Target: a DUF7479 domain-containing protein from Thermodesulfobacteriota.

Target sequence: MQRFPELIEKYAGWRCERCNEVLVPGPVRLEYLNVTFDVELPVCPKCAQTLIPEELATGKMLEVERILEDK

Starting nanobody (VHH), numbered sequentially along the chain: QVQLVESGGGLVQAGDSLTLSCAASGRTISNYYMGWFRQHPGKEREFVASIFIDGDNTYYADSVKGRFTISRDDVKNMVYLQMNSLKPEDTAVYYCAARVQRITLDDLYTPMYWGQGTQVTVSS

Modelled complex:
């Protein structure tokens, strides 16, 4: 499972807007460019709403590019 | 898409145990966050317990911690809620819920799916 500890720390203490619940690190299956990755992202434990960091959404993370190249 | 059917509800006495089951069909639950919610008469649905796709991460409402246990069996496509030390305050309709945790970056919306509910009544 791919982890992004700096992102988890960046969003520590953020809350789900619908549940007002602190997000926790949770497993998510992310599909990008027809490849599926197991990743750890901030997730609401009460409704499973998942925070997709901008760094992942825009593809600006070197780590995401390395993962895709290894596939 | 995924269909959920709860079972195992009924009338029990305070202090009894009861196991609820949620049978999933249409999709395997291996990619799904699974949860239990309940609705007391005249109130909004409230969170009870949840279990993430890895089966290791579980969460509980404060009112049920230590008494209720959620589990999943992805081979049988089942989710369970073991309810111990039941109280009259646990009387509610219990709903199984699912949300897919397979997310595409070009479509971030994932709806919550719900079962029909099963009644649990705990008499004093």
């Amino acid at each position: 499972m791919q982890r992004f500890p700096e992102l988890i720390e960046k969003y520590a203490g953020w809350r789900c807007e619908r549940c007002n619940e602190v997000l926790v690190p949770g497993p998510v299956r992310l599909e990008y460019l027809n490849v599926t990755f197991d990743v750890e992202l901030p997730v609401c434990p009460k409704c499973a709403q998942t925070l997709i960091p901008e760094e992942l959404a825009t593809g600006k993370m070197l780590e995401v590019e390395r993962i895709l190249e290894d596939k | 898409q995924v269909q959920l059917v709860e079972s195992g509800g009924g009338l029990v006495q305070a202090g009894d145990s009861l196991t609820l089951s949620c049978a999933a069909s249409g999709r395997t639950i291996s990619n799904y966050y699974m949860g239990w919610f309940r609705q007391h008469p005249g109130k909004e649905r409230e969170f009870v317990a949840s279990i993430f796709i890895d089966g290791d991460n579980t969460y509980y409402a404060d009112s049920v911690k230590g008494r209720f246990t959620i589990s999943r069996d992805d081979v049988k496509n089942m989710v369970y809620l073991q309810m111990n030390s039941l109280k009259p305050e646990d009387t509610a309709v219990y709903y199984c819920a699912a949300r897919v945790q397979r997310i595409t970056l070009d479509d971030l919306y994932t709806p919550m799916y719900w079962g029909q509910g099963t009644q649990v009544t705990v008499s004093s």

All structures and outcomes here were computed by comparing predicted complexes, and none was measured.

## Design 1

With R99P/I103R/L105F, the modelled complex seemed far more loosely bound than the starting one. All three edits lay in CDR3. Pro99 lost arginine's hydrogen bond to the backbone of target Cys47. Ile103 had rested against target Val28, Thr50 and Ile52 and paired backbones with Arg29 and Glu31, whereas Arg103 only grazed Glu31. Phe105 left target Leu30, Tyr32 and the Glu31 backbone for Ala57 and Met61. The loop's pairing with the target strand had come apart, plausibly in part because a charged residue suited the nonpolar site at 103 poorly.

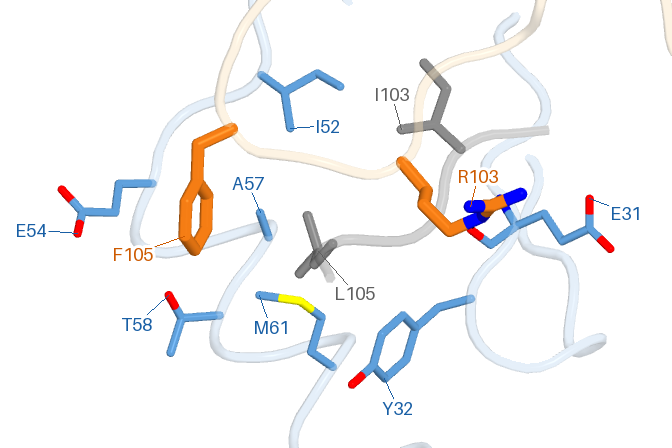
L105F and I103R near target Glu31, Tyr32, Ile52 and Met61, with the old binder laid onto the new pose, old side chains gray, new ones orange and target residues blue. The close-ups each come from a single predicted structure, whose polar contacts are dashed; the text follows the consensus of the predictions, so the two can differ.

## Design 2

Predicted affinity class for S30D/Y59L/L105E: severely compromised. In the parent sequence, the backbone of Ser30 (CDR1) had bonded to target Arg29, Tyr59 (CDR2) had touched Val24 and Pro45, and Leu105 had lain against Leu30 and Tyr32. The variant could not be placed reliably, so its contacts were unknown. A carboxylate at the hydrophobic 105 site was one possible cause.

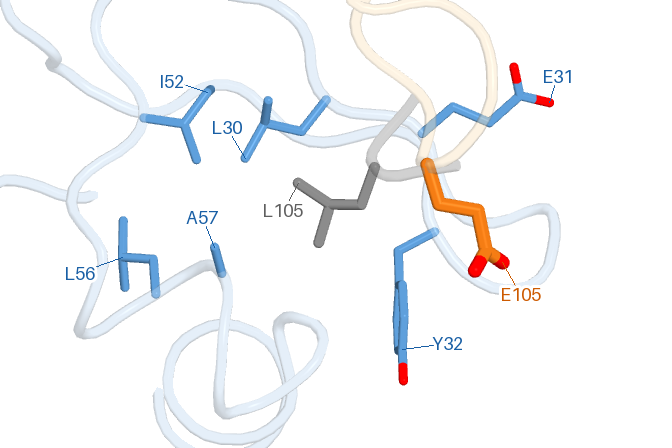
L105E with target Leu30, Glu31, Tyr32 and Ile52.

## Design 3

After Q101L/L108R/Y109D, all in CDR3, the predicted affinity was much higher. Leu101 gave up glutamine's hydrogen bond to target Thr50 but kept the backbone pairing with Arg29. Leu108 had only brushed target Ile52, while Arg108 lay against it, bonded to its backbone and formed a salt bridge with Glu54. Neither residue at 109 made lasting contact. The new charge pair may have helped, though the edits were not separated. This design became the parent sequence.

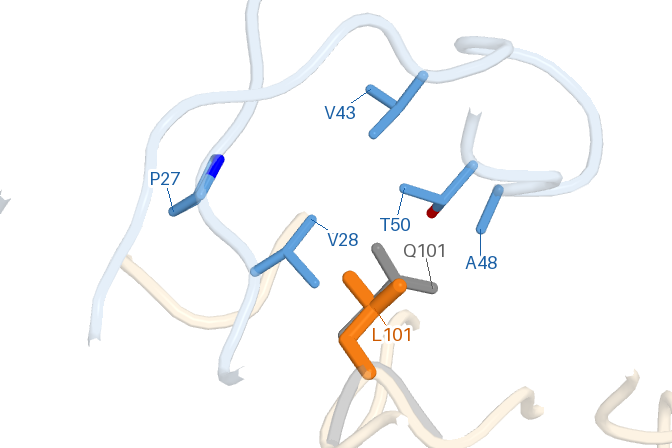
Q101L with target Pro27, Val28, Ala48 and Thr50.

## Design 4

The mutant S50G/I103T/R108K was classified as affinity-reducing in the prediction. Gly50 in CDR2 lacked the hydroxyl that had bonded to the backbone of target Pro45. Thr103 kept its backbone pairing but traded target Val28 and Thr50 for Leu30 and Ile52. Lys108, although still positive, held neither Glu54 nor Ile52, suggesting that arginine's reach and guanidinium group mattered beyond charge. Any of these changes could have contributed.

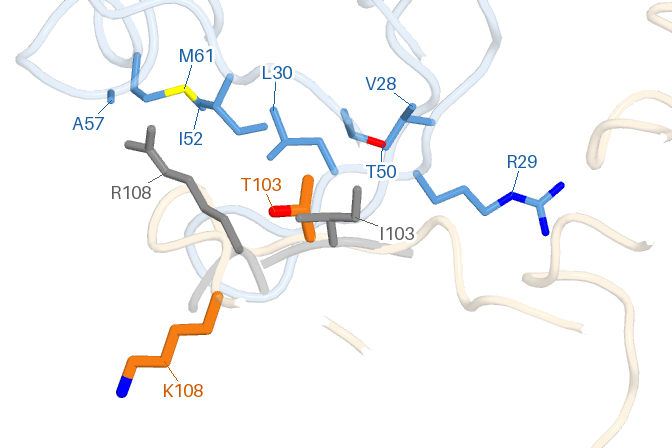
I103T and R108K with target Val28, Leu30, Thr50 and Ile52.

## Design 5

With I53M, the binder was predicted to bind the target more tightly. In CDR2, Ile53 had touched target Pro27 and Arg29, and Met53 touched Pro27 and Val28. Binder Tyr33 regained a hydrogen bond to the target Pro45 backbone, and Ile103 regained Ile52, while Ser30 lost its bond to Arg29. The flexible, unbranched methionine may have let the loops settle better. The edit was carried forward.

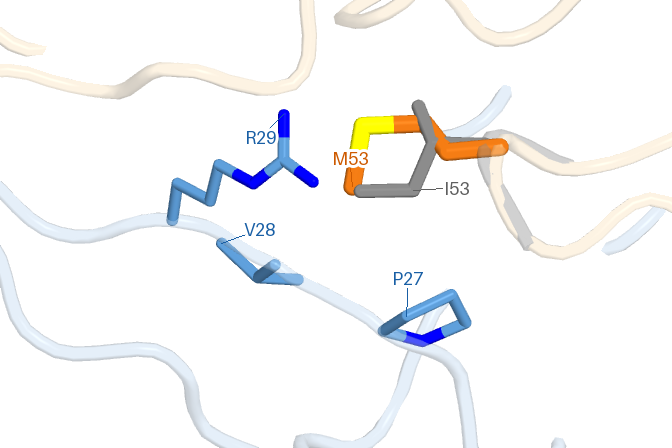
I53M with target Pro27, Val28 and Arg29.

## Design 6

With R102Y/D107Y/P111K, the modelled complex seemed about as tightly bound as before. Arg102 in CDR3 had formed a salt bridge with target Glu31 and a hydrogen bond with Thr36. Tyr102 instead lay across Arg29, Glu31 and Thr36, perhaps making up in surface contact what it lost in polar bonds. Positions 107 and 111 stayed clear of the target. The parent sequence was retained.

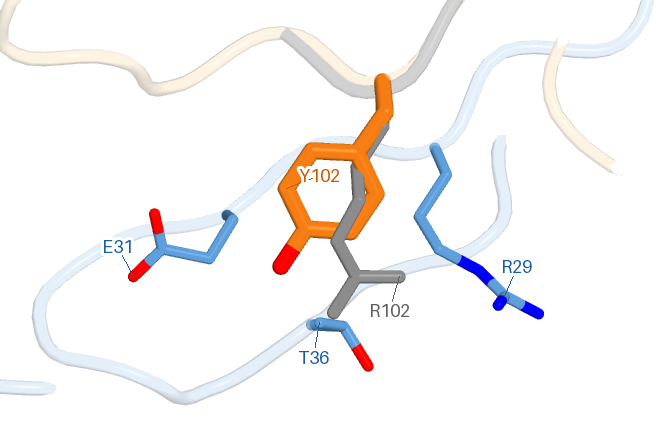
R102Y with target Arg29, Glu31 and Thr36.

## Design 7

Predicted affinity class for M34L: essentially unaltered. This CDR1 position made no persistent target contact with either side chain, consistent with a conservative swap outside the interface having little effect. Met34 was kept.

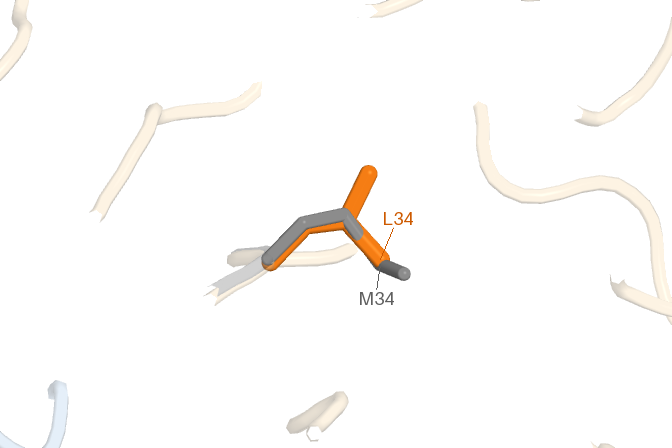
M34L, with no target residue close enough to be drawn.

## Design 8

After L101S, the predicted affinity was lower. The backbone pairing with target Arg29 survived, but leucine's contact with Ala48 disappeared. Small, polar serine probably left unfilled a space that leucine had occupied.

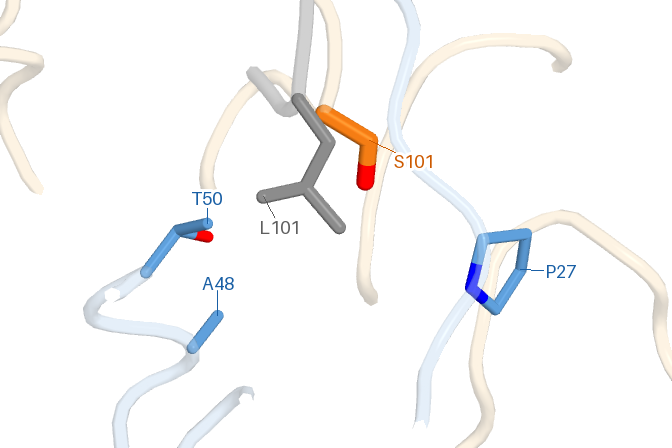
L101S with target Pro27, Ala48 and Thr50.

## Design 9

The mutant Y59F was classified as affinity-neutral in the prediction. Phe59 sat against target Val24 and Pro45 just as tyrosine had, so the ring appeared to supply the contact without needing the hydroxyl. Tyr59 was kept.

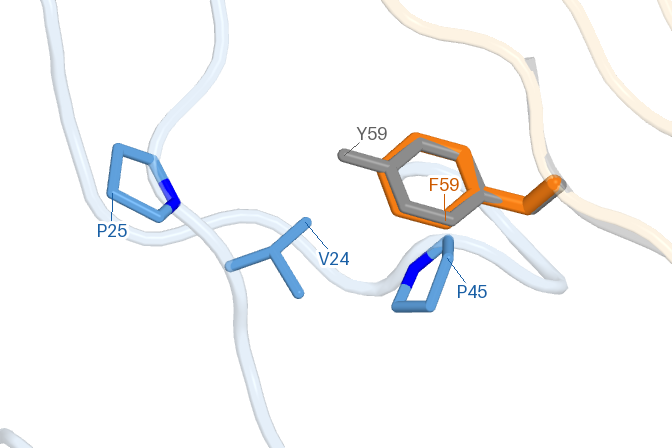
Y59F with target Val24, Pro25 and Pro45.

## Design 10

With R102Y/T104R/P111K, the binder was predicted to bind more tightly. Tyr102 again covered target Arg29, Glu31 and Thr36, and Lys111 again stayed clear. Where Thr104 had simply touched Glu31, Arg104 formed a salt bridge, replacing the one surrendered at 102. Design 6 had shared R102Y/P111K without a gain, which pointed to Arg104, although that design also carried D107Y. All three edits entered the parent sequence.

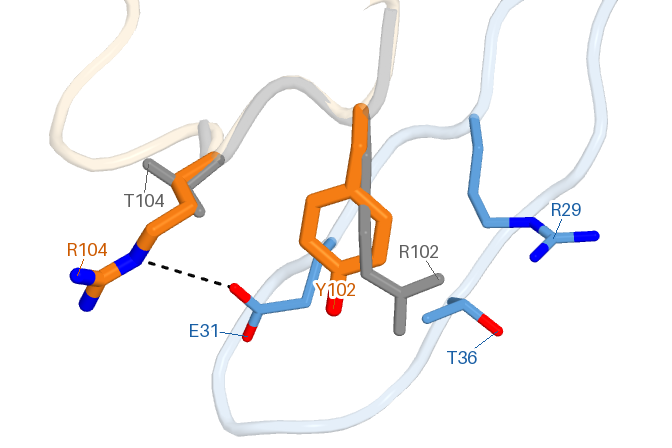
R102Y and T104R with target Arg29, Glu31 and Thr36.

## Design 11

With L101Q/R104N/R108L, the modelled complex seemed more loosely bound. Gln101 added a hydrogen bond to the backbone of target Pro27. However, Asn104 touched Glu31 without a salt bridge, and Leu108 lost Glu54 and only skimmed Ile52. Removing these charge pairs was a likely cost, which could not be separated from the loss of leucine at 101.

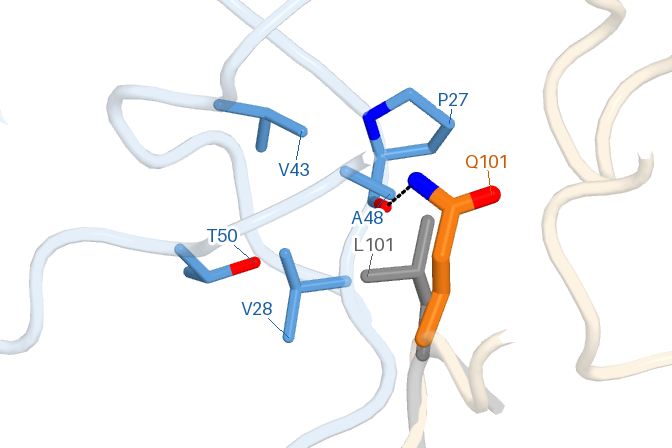
L101Q with target Pro27, Val28, Ala48 and Thr50.

## Design 12

Predicted affinity class for L101E: severely compromised. The backbone pairing with target Arg29 remained, and binder Asp106 came close to the like-charged target Glu31. These contacts did little to explain so large a drop. Possibly the carboxylate was costly to shield from water in a site that favored leucine.

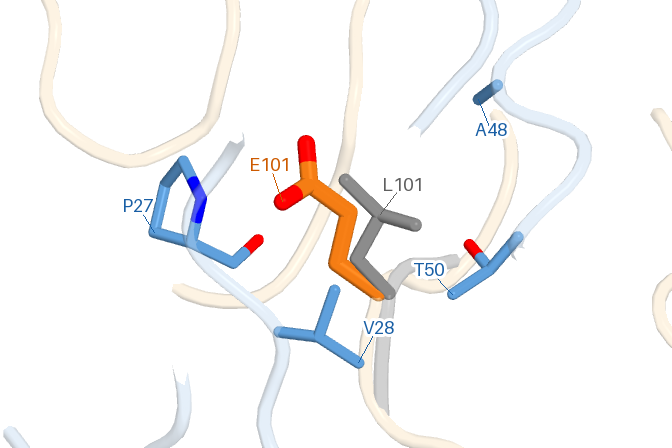
L101E with target Pro27, Val28, Ala48 and Thr50.

## Design 13

After Y33M/F52G/L105F, the predicted affinity was much lower. Tyr33 in CDR1 had bonded to the backbone of target Pro45 and Lys46 and rested on Cys47 and Ala48, whereas Met33 made only glancing contacts. Gly52 in CDR2 lost the phenylalanine ring's hold on target Pro27, Val43 and Pro45. Phe105 kept leucine's contacts and added target Lys60, though the binder's Arg108 lost its salt bridge. The missing rings at 33 and 52 seemed the likelier cause.

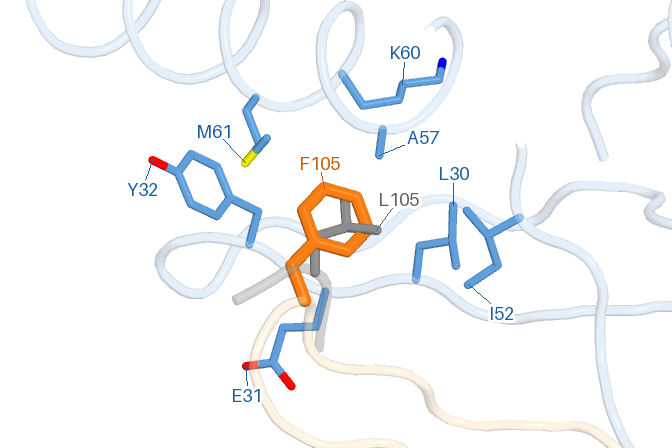
L105F with target Leu30, Tyr32, Ala57, Lys60 and Met61.

## Design 14

The mutant L101I was classified as affinity-reducing in the prediction. Ile101 kept the pairing with target Arg29 and gained contact with Val28. However, binder Tyr33 lost its bond to the Pro45 backbone, and Asp106 approached target Glu31. Hydrophobicity alone was apparently insufficient, and branching next to the backbone may have nudged the loops out of their preferred fit.

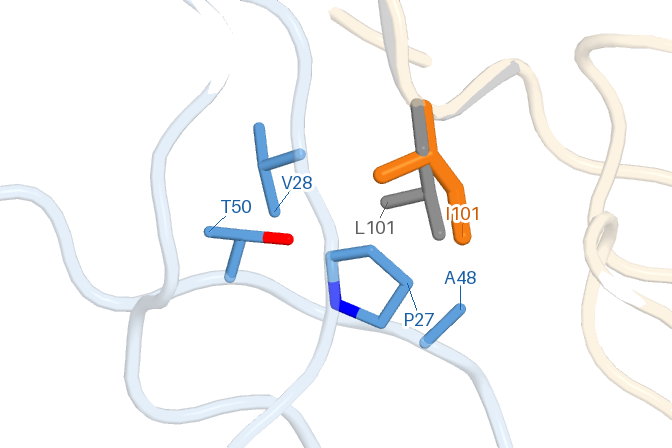
L101I with target Pro27, Val28, Ala48 and Thr50.

## Design 15

With F52L/R99I/Y102Q, the binder was predicted to bind far less tightly. Leu52 touched target Gly26 and Pro27 but no longer Val43 or Pro45. Ile99 kept Ala48 but could not replace arginine's bond to the Cys47 backbone. Gln102 bonded to Glu31 and lost Thr36. Binder Tyr33, though unedited, also lost its bonds to Pro45 and Lys46, suggesting that the grip on this target loop depended on several residues together.

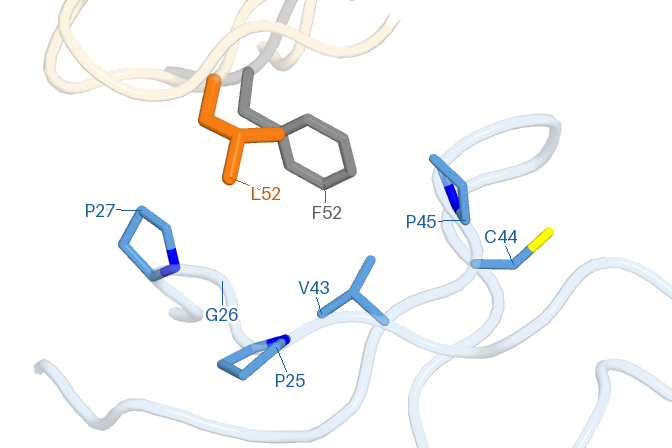
F52L with target Gly26, Pro27, Val43 and Pro45.

## Design 16

With F52W, the modelled complex seemed more loosely bound. Trp52 kept target Pro27 and Val43 and reached Val24 and Gly26, but left Pro45. Binder Tyr33 lost its bond to the Pro45 backbone, and Tyr59 lost Val24. The larger ring probably displaced its neighbors at a site better sized for phenylalanine.

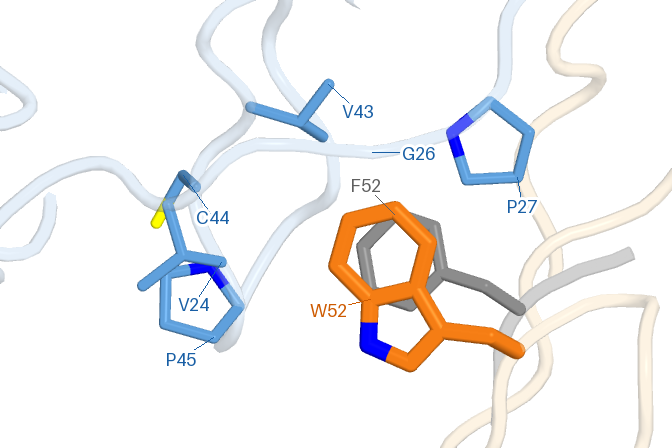
F52W with target Val24, Pro27, Val43 and Pro45.

## Design 17

Predicted affinity class for M53W/L105R/D106E: severely compromised. Trp53 spread from target Pro27 to Val28, Arg29 and Asp38. Arg105 formed a salt bridge with target Glu65 but abandoned Leu30, Tyr32, Ala57, Met61 and the Glu31 backbone. Glu106 lost aspartate's contact with Tyr32, and binder Leu101 came unpaired from Arg29. The new contacts apparently could not offset CDR3 peeling away from the target strand.

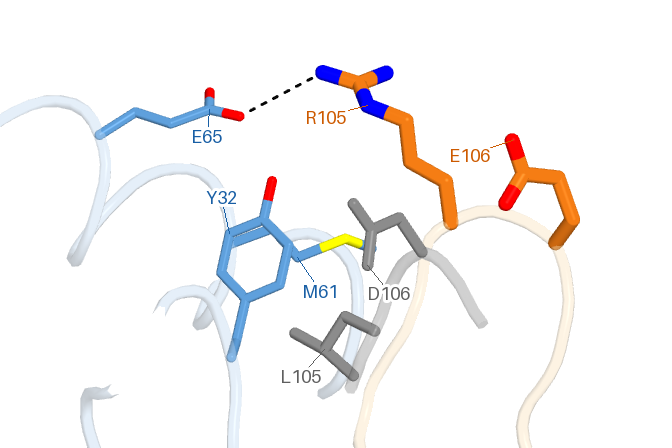
L105R and D106E with target Tyr32, Met61 and Glu65, with the old binder laid onto the new pose.

## Final design and target preferences

Design 10 was the best overall, carrying I53M/Q101L/R102Y/T104R/L108R/Y109D/P111K. Its interface was modelled with confidence, and its predicted binding was far stronger than that of the starting nanobody.

Final sequence: QVQLVESGGGLVQAGDSLTLSCAASGRTISNYYMGWFRQHPGKEREFVASIFMDGDNTYYADSVKGRFTISRDDVKNMVYLQMNSLKPEDTAVYYCAARVLYIRLDDRDTKMYWGQGTQVTVSS

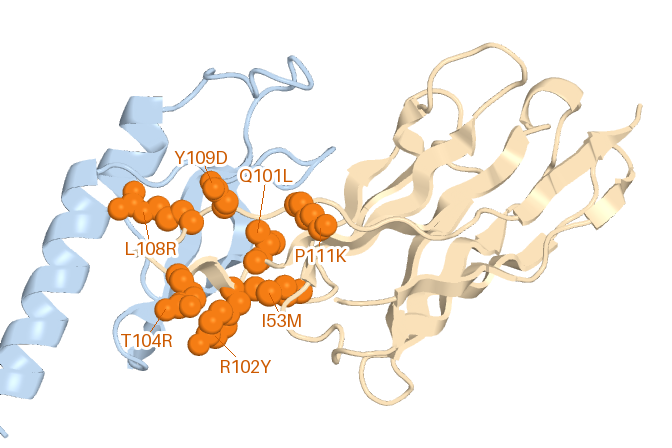
The whole final complex, with the target pale blue, the binder pale orange and side chains that differ from the start shown as orange spheres.

The predictions favored a CDR3 that paired its backbone with target Arg29 and Glu31 through binder positions 101, 103 and 105, each carrying a nonpolar side chain. Leucine outperformed serine, glutamate and isoleucine at 101. Ile103 covered target Val28, Thr50 and Ile52, while Leu105 lay among Leu30, Tyr32, Ala57 and Met61. Alongside them, Tyr102 covered the target strand, and arginines at 104 and 108 met target Glu31 and Glu54, although these residues were tested only in combination.

The other anchor was the target's Pro45 to Ala48 loop and the nearby Pro27. Here the predictions favored keeping binder Tyr33, Ser50 and Arg99 as hydrogen-bond donors to the target backbone, phenylalanine at 52 and methionine at 53. Either aromatic ring tried at 59 served.

The predictions argued against charge at 101 and a larger ring at 52. With less certainty, since the edits came in groups, they also disfavored charge at 103 or 105, smaller residues at 52, and replacing Tyr33 or the arginines at 99, 104 and 108. New contacts generally did not pay when either anchor was disturbed.